Researcher: The target is a bacterial protein from the family of lactoylglutathione lyase and related lyases.

Target sequence: MKIALTSVPVNNPSEAHTFYTETLGFVSKMYMPEAQLAIVVSPEEPDGTGLLLEPNGNPLSKTYQEGVFKAGLPIIVFGVTDVRQEYERLRAAGVRFTQEPTTAEWGTTAVFDDTCGNLIQIHQA

Starting minibinder: SLVDYNSEYMRIFVYLYMRQNFVDEETIRRLFEEFLEEHGDEFDEDTDEQEILKEFSKFLKKALQ

Here is the predicted structure of the unmutated complex.
Amino acid sequence: MKIALTSVPVNNPSEAHTFYTETLGFVSKMYMPEAQLAIVVSPEEPDGTGLLLEPNGNPLSKTYQEGVFKAGLPIIVFGVTDVRQEYERLRAAGVRFTQEPTTAEWGTTAVFDDTCGNLIQIHQA
Amino acid sequence: SLVDYNSEYMRIFVYLYMRQNFVDEETIRRLFEEFLEEHGDEFDEDTDEQEILKEFSKFLKKALQ
Repeated sequence: MKIALTSVPVNNPSEAHTFYTETLGFVSKMYMPEAQLAIVVSPEEPDGTGLLLEPNGNPLSKTYQEGVFKAGLPIIVFGVTDVRQEYERLRAAGVRFTQEPTTAEWGTTAVFDDTCGNLIQIHQA
Repeated sequence: SLVDYNSEYMRIFVYLYMRQNFVDEETIRRLFEEFLEEHGDEFDEDTDEQEILKEFSKFLKKALQ
């Protein structure tokens, strides 16, 4: 069994697709903006898990997204090779971080605002 | 030609549509068959699956209004 598809709620799938591909560096797997359909994959694993940038028009989705964001909790964790390097790159691209790179026993983490209604954690072991 | 309800793109589209509109899959499958009966001759083996899905999305919007 493997994870074929997972999702994060987003305020606008077209704007999220731009941010996730152009700023974060994900690769577009499927993009039909007229159907609000946007899926990206890691360039490190082009045949791996798809990340669906899912419209949050469903009231359950919107309530969950807003609640998690207001709690200051990341909605998803992305693995990276070097958190400090990614931090410098993304900050230079104008990304707002709510947590600067912090190292603890379980690794190095940082948290940023994806501008799509979510906080995202990046993690290096 | 990718006028196939079980294609990867179609399955993901149906999954998303069900979640956004609270519509069961049996209803969407029936409407896909109706869509092909009414519009299937407008497509051929060279038609991009994304174009077919765009037209199906329009059909669903009208049918479920």

Modeller: All structures and binding effects here are predictions; no binder was made or measured.

Researcher: What does L16F do in the binder's first helix?

Modeller: Its predicted effect is positive, and this mutant becomes the working design. Leucine lies against target L37 and E54; phenylalanine keeps L37 and trades E54 for Q36, L52 and P55. The ring seems to fill this largely nonpolar patch better, outweighing losses elsewhere, including binder R19's hydrogen bond with target N58.

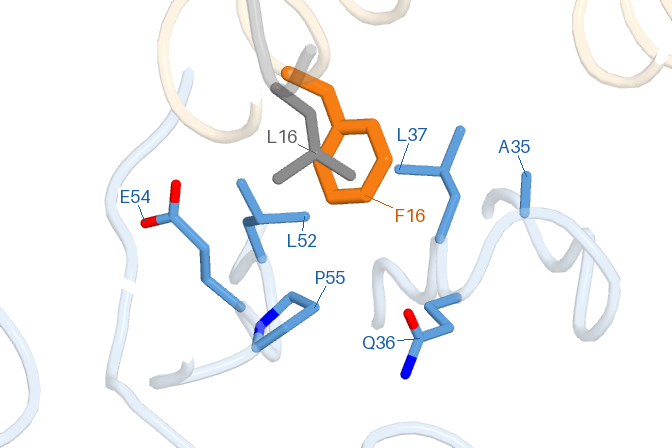
L16F is shown with the old side chain gray, the new one orange, and target A35, Q36, L37, L52, E54 and P55 blue. In every panel, a dashed line is a polar contact in that particular model; the text counts only contacts that most of the models share.

Researcher: And Q50E, in the third helix?

Modeller: The predicted effect is neutral, so Q50 stays. Glutamine grazes target M30 and M32, while glutamate settles against M32, and binder Y9 gains a hydrogen bond to the target K29 backbone. These gains bring no evident benefit.

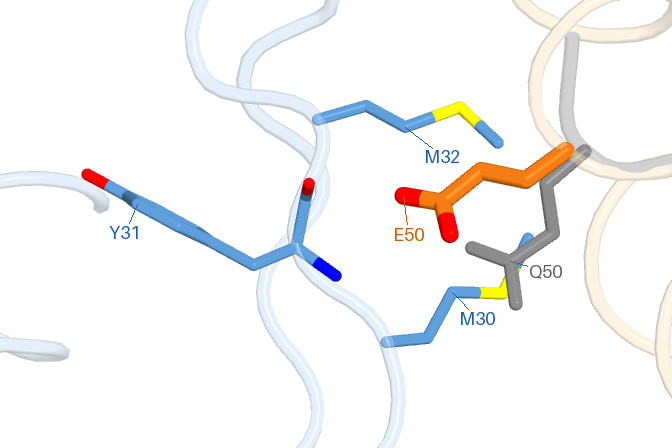
Q50E is shown with target M30, Y31 and M32.

Researcher: What about Q20I, in the first helix?

Modeller: The prediction hardly moves, and Q20 remains. Isoleucine cannot make glutamine's hydrogen bond to target E54, but rests against both E54 and P55. Nonpolar contact, with gains elsewhere, may offset the lost bond.

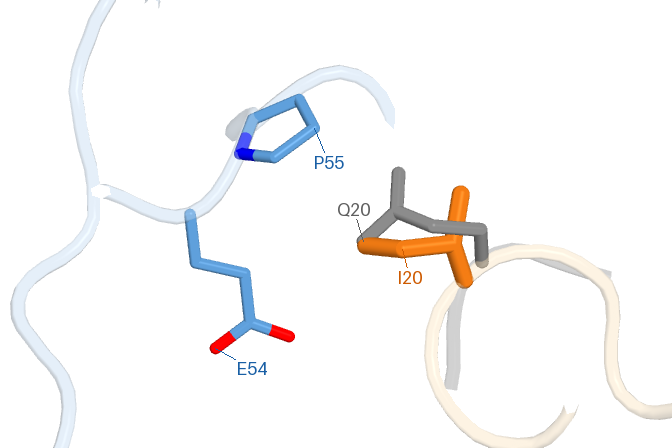
Q20I appears beside target E54 and P55.

Researcher: How does E8L+F16V fare?

Modeller: The predicted effect is negative. In the working design, E8 forms a salt bridge with target K29, and F16 covers the patch around target L37. The mutant cannot be placed reliably, so lost charge and reduced bulk are only plausible causes.

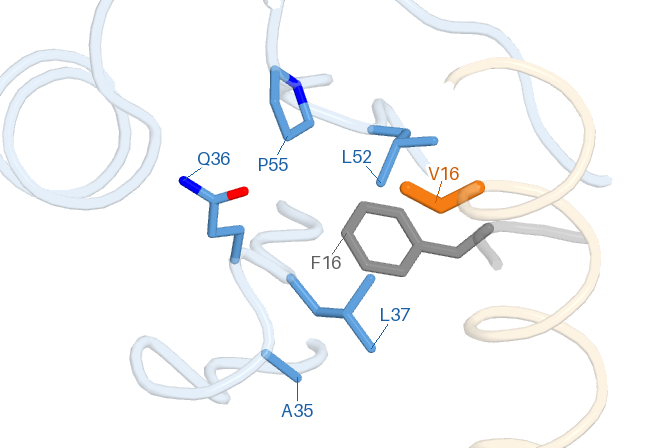
F16V is shown among target A35, Q36, L37, L52 and P55.

Researcher: And F16S+R19H+F22Q+Q50Y?

Modeller: This comes out negative in the prediction, with no dependable bound arrangement. It removes the F16 ring, the arginine that pairs with target E54, and the loop phenylalanine touching target N58, while enlarging the lightly engaged residue 50. No single substitution can be blamed.

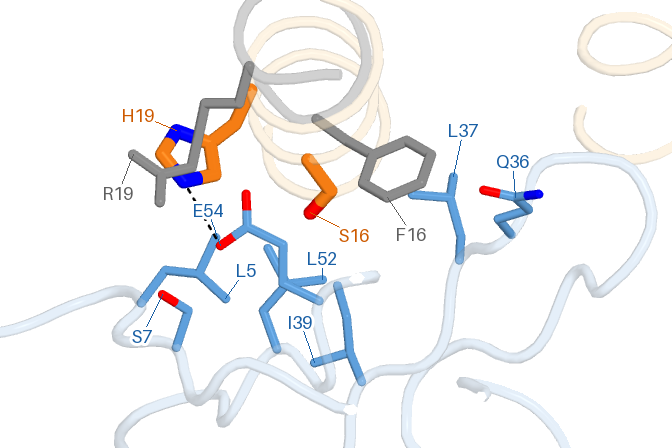
F16S+R19H is shown with target L5, S7, Q36, L37, I39, L52 and E54.

Researcher: What happens with F16L+K54M?

Modeller: The predicted effect is negative. Position 16 reverts to the less favored leucine, and the third helix loses a lysine lying against target E34. The new contacts are uncertain. Since the starting design has a defined interface with leucine, losing positive charge beside that glutamate may also matter.

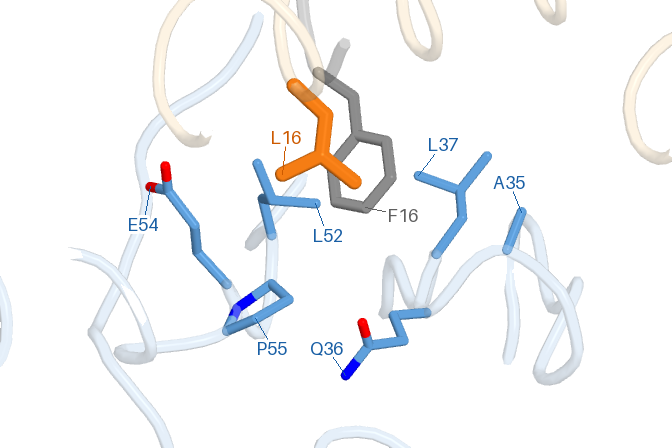
F16L appears with target A35, Q36, L37, L52, E54 and P55.

Researcher: What about F13I+R19H+Q20H+K54L?

Modeller: Its predicted effect is negative too, and its placement is unresolved. Beforehand, binder F13 brushes target M32, K54 meets target E34, and R19 and Q20 both bond to target E54. Histidines, mostly uncharged and less flexible, may serve that carboxylate poorly, though their effect is not isolated.

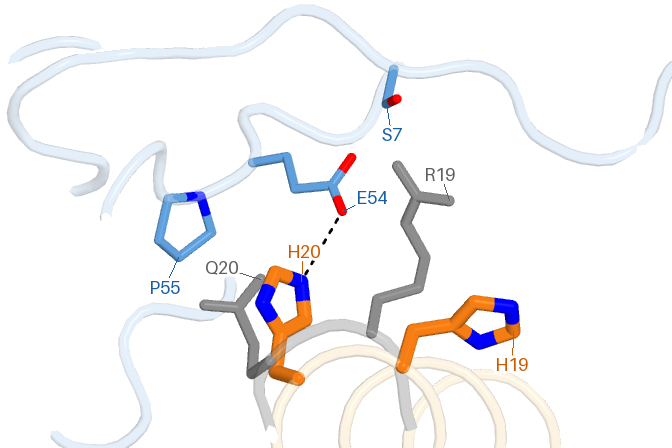
R19H+Q20H is shown beside target S7, E54 and P55.

Researcher: And F22M alone, in the loop?

Modeller: The predicted effect is neutral, and the substitution is not kept. Phenylalanine rests on target N58, whereas methionine only skims it, suggesting that this contact contributes little.

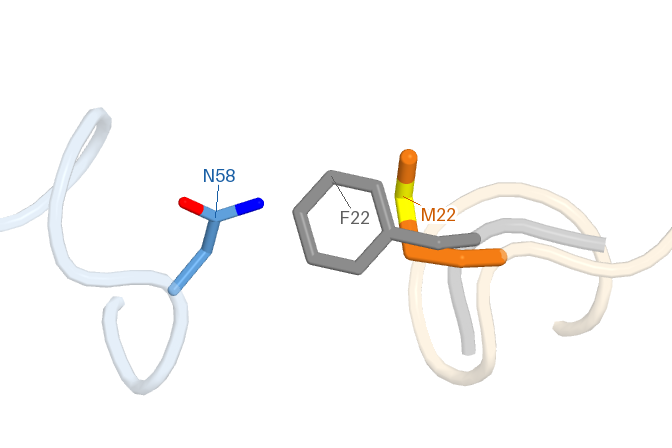
F22M is shown beside target N58.

Researcher: What does I12V+Y17N+R19L+L53M do?

Modeller: It has a strongly negative predicted effect. It shortens I12, which contacts target M30 and I39, and removes R19's charge opposite target E54. Binder Y17 and L53 only graze target A35 and M32, respectively, but might support the binder's fold. Without a trustworthy model of the complex, these explanations remain open.

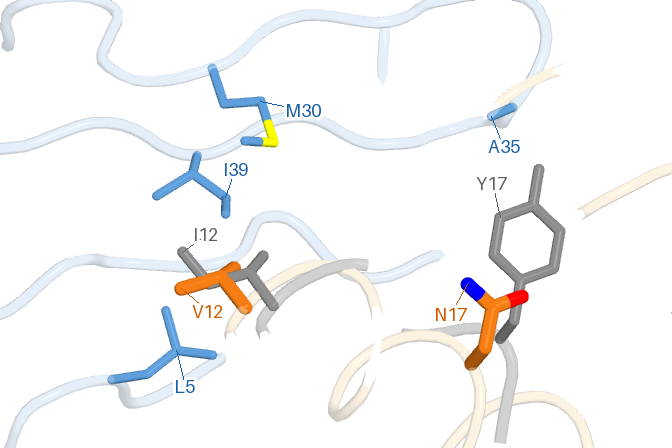
I12V+Y17N appears with target L5, M30, A35 and I39.

Researcher: How about F16W?

Modeller: The predicted effect is negative, so the working design still carries only L16F. Tryptophan's contacts cannot be assigned with confidence. Its larger ring may not fit where phenylalanine meets target Q36, L37, L52 and P55. With leucine also less favored, the patch appears selective for size and shape.

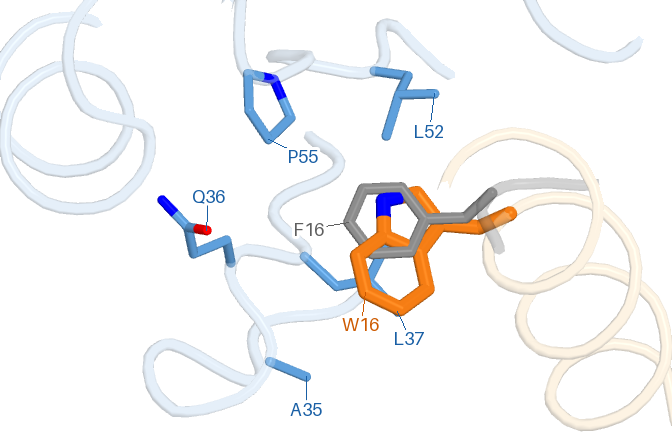
F16W is shown among target A35, Q36, L37, L52 and P55.

Researcher: What about Q20N+N21Y, at the end of the first helix?

Modeller: Together they have a positive predicted effect, and both enter the working design. The shorter N20 keeps the hydrogen bond to target E54 and sits against E54 and P55. N21 has no stable target partner, whereas tyrosine reaches the target A35 backbone with a hydrogen bond. Binder F16 also gains contact with A35. Either substitution, or both, could be responsible.

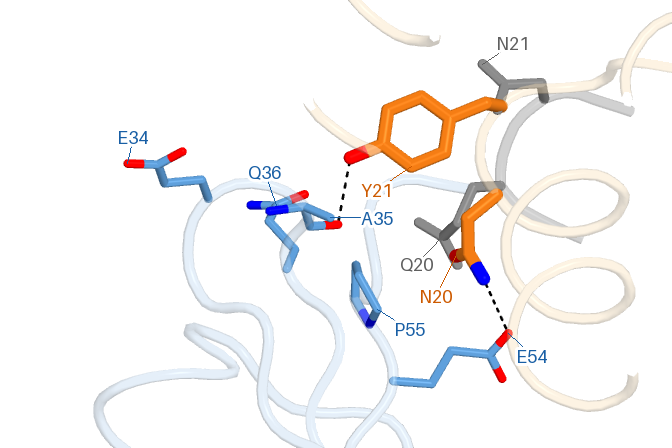
Q20N+N21Y is shown with target E34, A35, Q36, E54 and P55.

Researcher: And Y9F, earlier in that helix?

Modeller: The prediction is essentially unchanged, so Y9 stays. Both rings lie against target K29 and M30, which suggests the hydroxyl is dispensable.

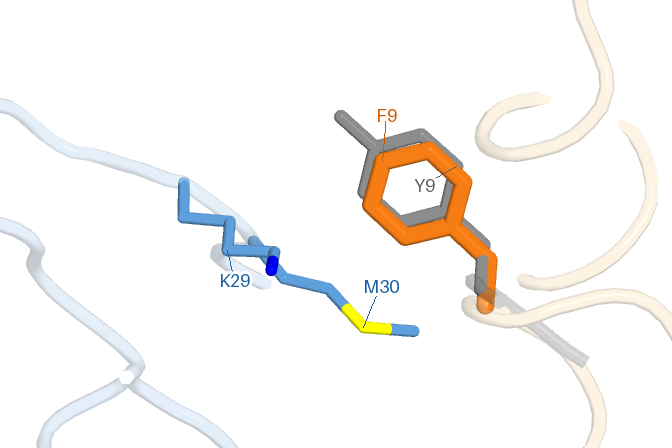
Y9F appears beside target K29 and M30.

Researcher: How does I12A+F13I+F16L+K54F fare?

Modeller: The predicted effect is strongly negative, and the mutant is set aside. Binder A12 keeps target M30 and adds L37, residue 13 moves from target M32 to L37, and residue 54 from M32 to E34. Binder L16 retains target L37 and P55 but loses A35, Q36 and L52, while N20 loses its hydrogen bond to target E54. Shrinking neighboring side chains together may seat the helix less snugly.

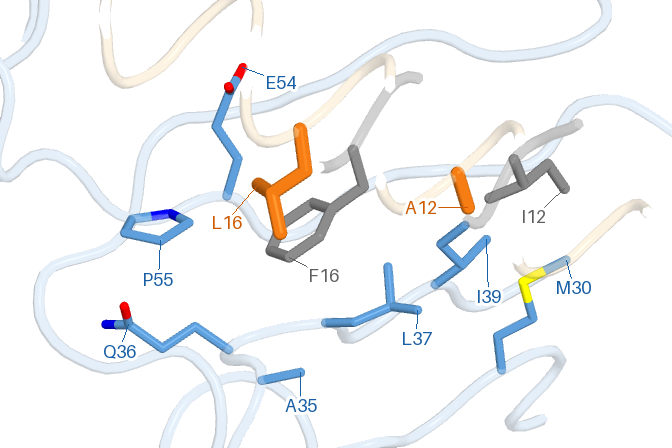
I12A+F16L is shown with target M30, A35, Q36, L37, I39, E54 and P55.

Researcher: What does K61L do in the third helix?

Modeller: Its predicted effect is positive, and it joins the working design. Lysine's hydrogen bond to the target E34 backbone gives way to leucine nestling against E34 and A35. Covering their nonpolar atoms may be worth more than a bond from a flexible lysine, even though binder Q50 and L53 lose contact with target M30 and M32, respectively.

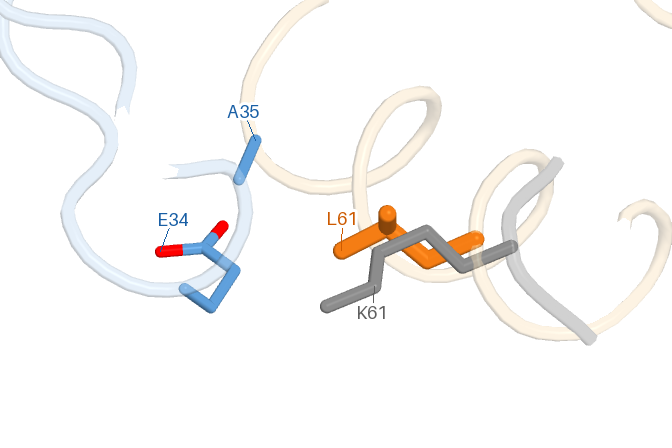
K61L is shown beside target E34 and A35.

Researcher: And Y9E+Y15F+F22G+D24S?

Modeller: The combination is positive in the prediction and is carried forward. Binder E9 keeps target M30 but loses K29, and F15 touches target L5 as tyrosine does. In the loop, G22 gives up a faint contact with target N58, and residue 24 has no steady partner either way. Binder E8 switches its salt bridge from target K29 to K2, R19 gains a hydrogen bond to target S7, and F13 replaces I12 against target M30. The benefit may come from this rearrangement, but no one substitution can take credit.

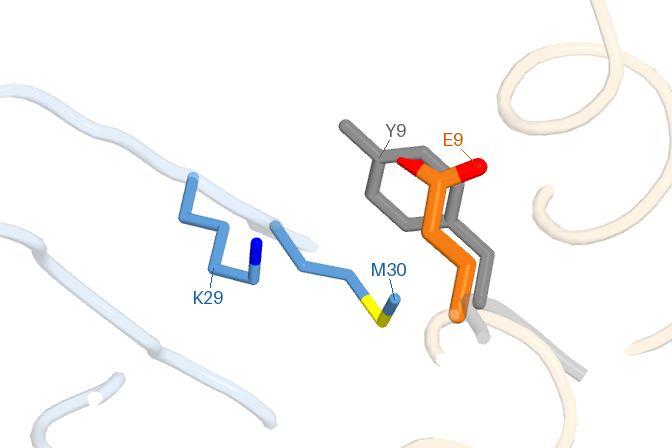
Y9E appears with target K29 and M30.

Researcher: What about Q50L?

Modeller: The predicted effect is neutral, and Q50 stays. Glutamine now touches target M30 and hydrogen-bonds to the K29 backbone; leucine keeps only the M30 contact. That bond seems to add little.

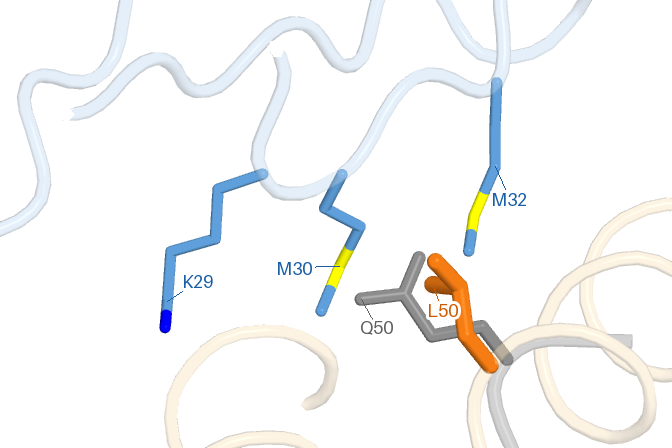
Q50L is shown with target K29, M30 and M32.

Researcher: Which design is best overall?

Modeller: The working design with Y9E+Y15F+L16F+Q20N+N21Y+F22G+D24S+K61L. Its predicted binding is far better than the starting design's, and its interface is modelled with confidence.

Final sequence: SLVDYNSEEMRIFVFFYMRNYGVSEETIRRLFEEFLEEHGDEFDEDTDEQEILKEFSKFLLKALQ

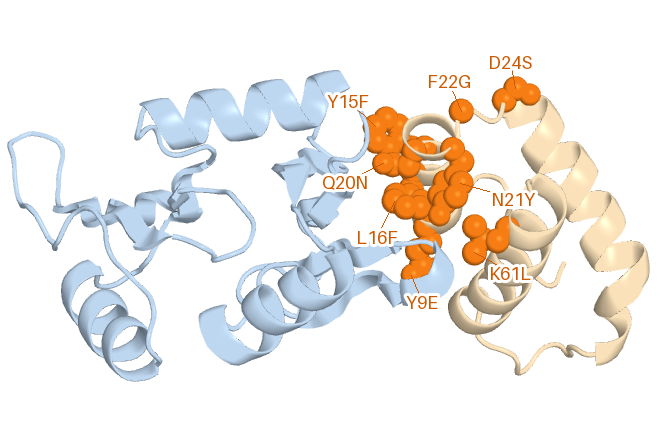
The final complex shows the target in pale blue and the binder in pale orange, with side chains that differ from the start as orange spheres.

Researcher: What does this target want from a binder?

Modeller: The predictions favor a hydrophobic first-helix face centered on F16, against target A35, Q36, L37, L52 and P55. Alongside it, binder I12 and F15 meet target L5, and F13 covers target M30 and M32. On the third helix, leucine is favored over lysine at 61, against target E34 and A35. F16 and L61 have the clearest support, each coming from a single substitution.

The favored design also supplies polar partners: positively charged R19 and the N20 amide for target E54, Y21 for the target A35 backbone, and acidic E8 for a target lysine. Their individual contributions are less certain. Binder positions 9, 20, 22 and 50 tolerate some variation.

The predictions argue against tryptophan or smaller side chains at 16, and against shrinking 12, 13 and 16 together. Mutants replacing binder R19 or K54 also fare worse, though always with other substitutions present, so keeping both is the cautious choice.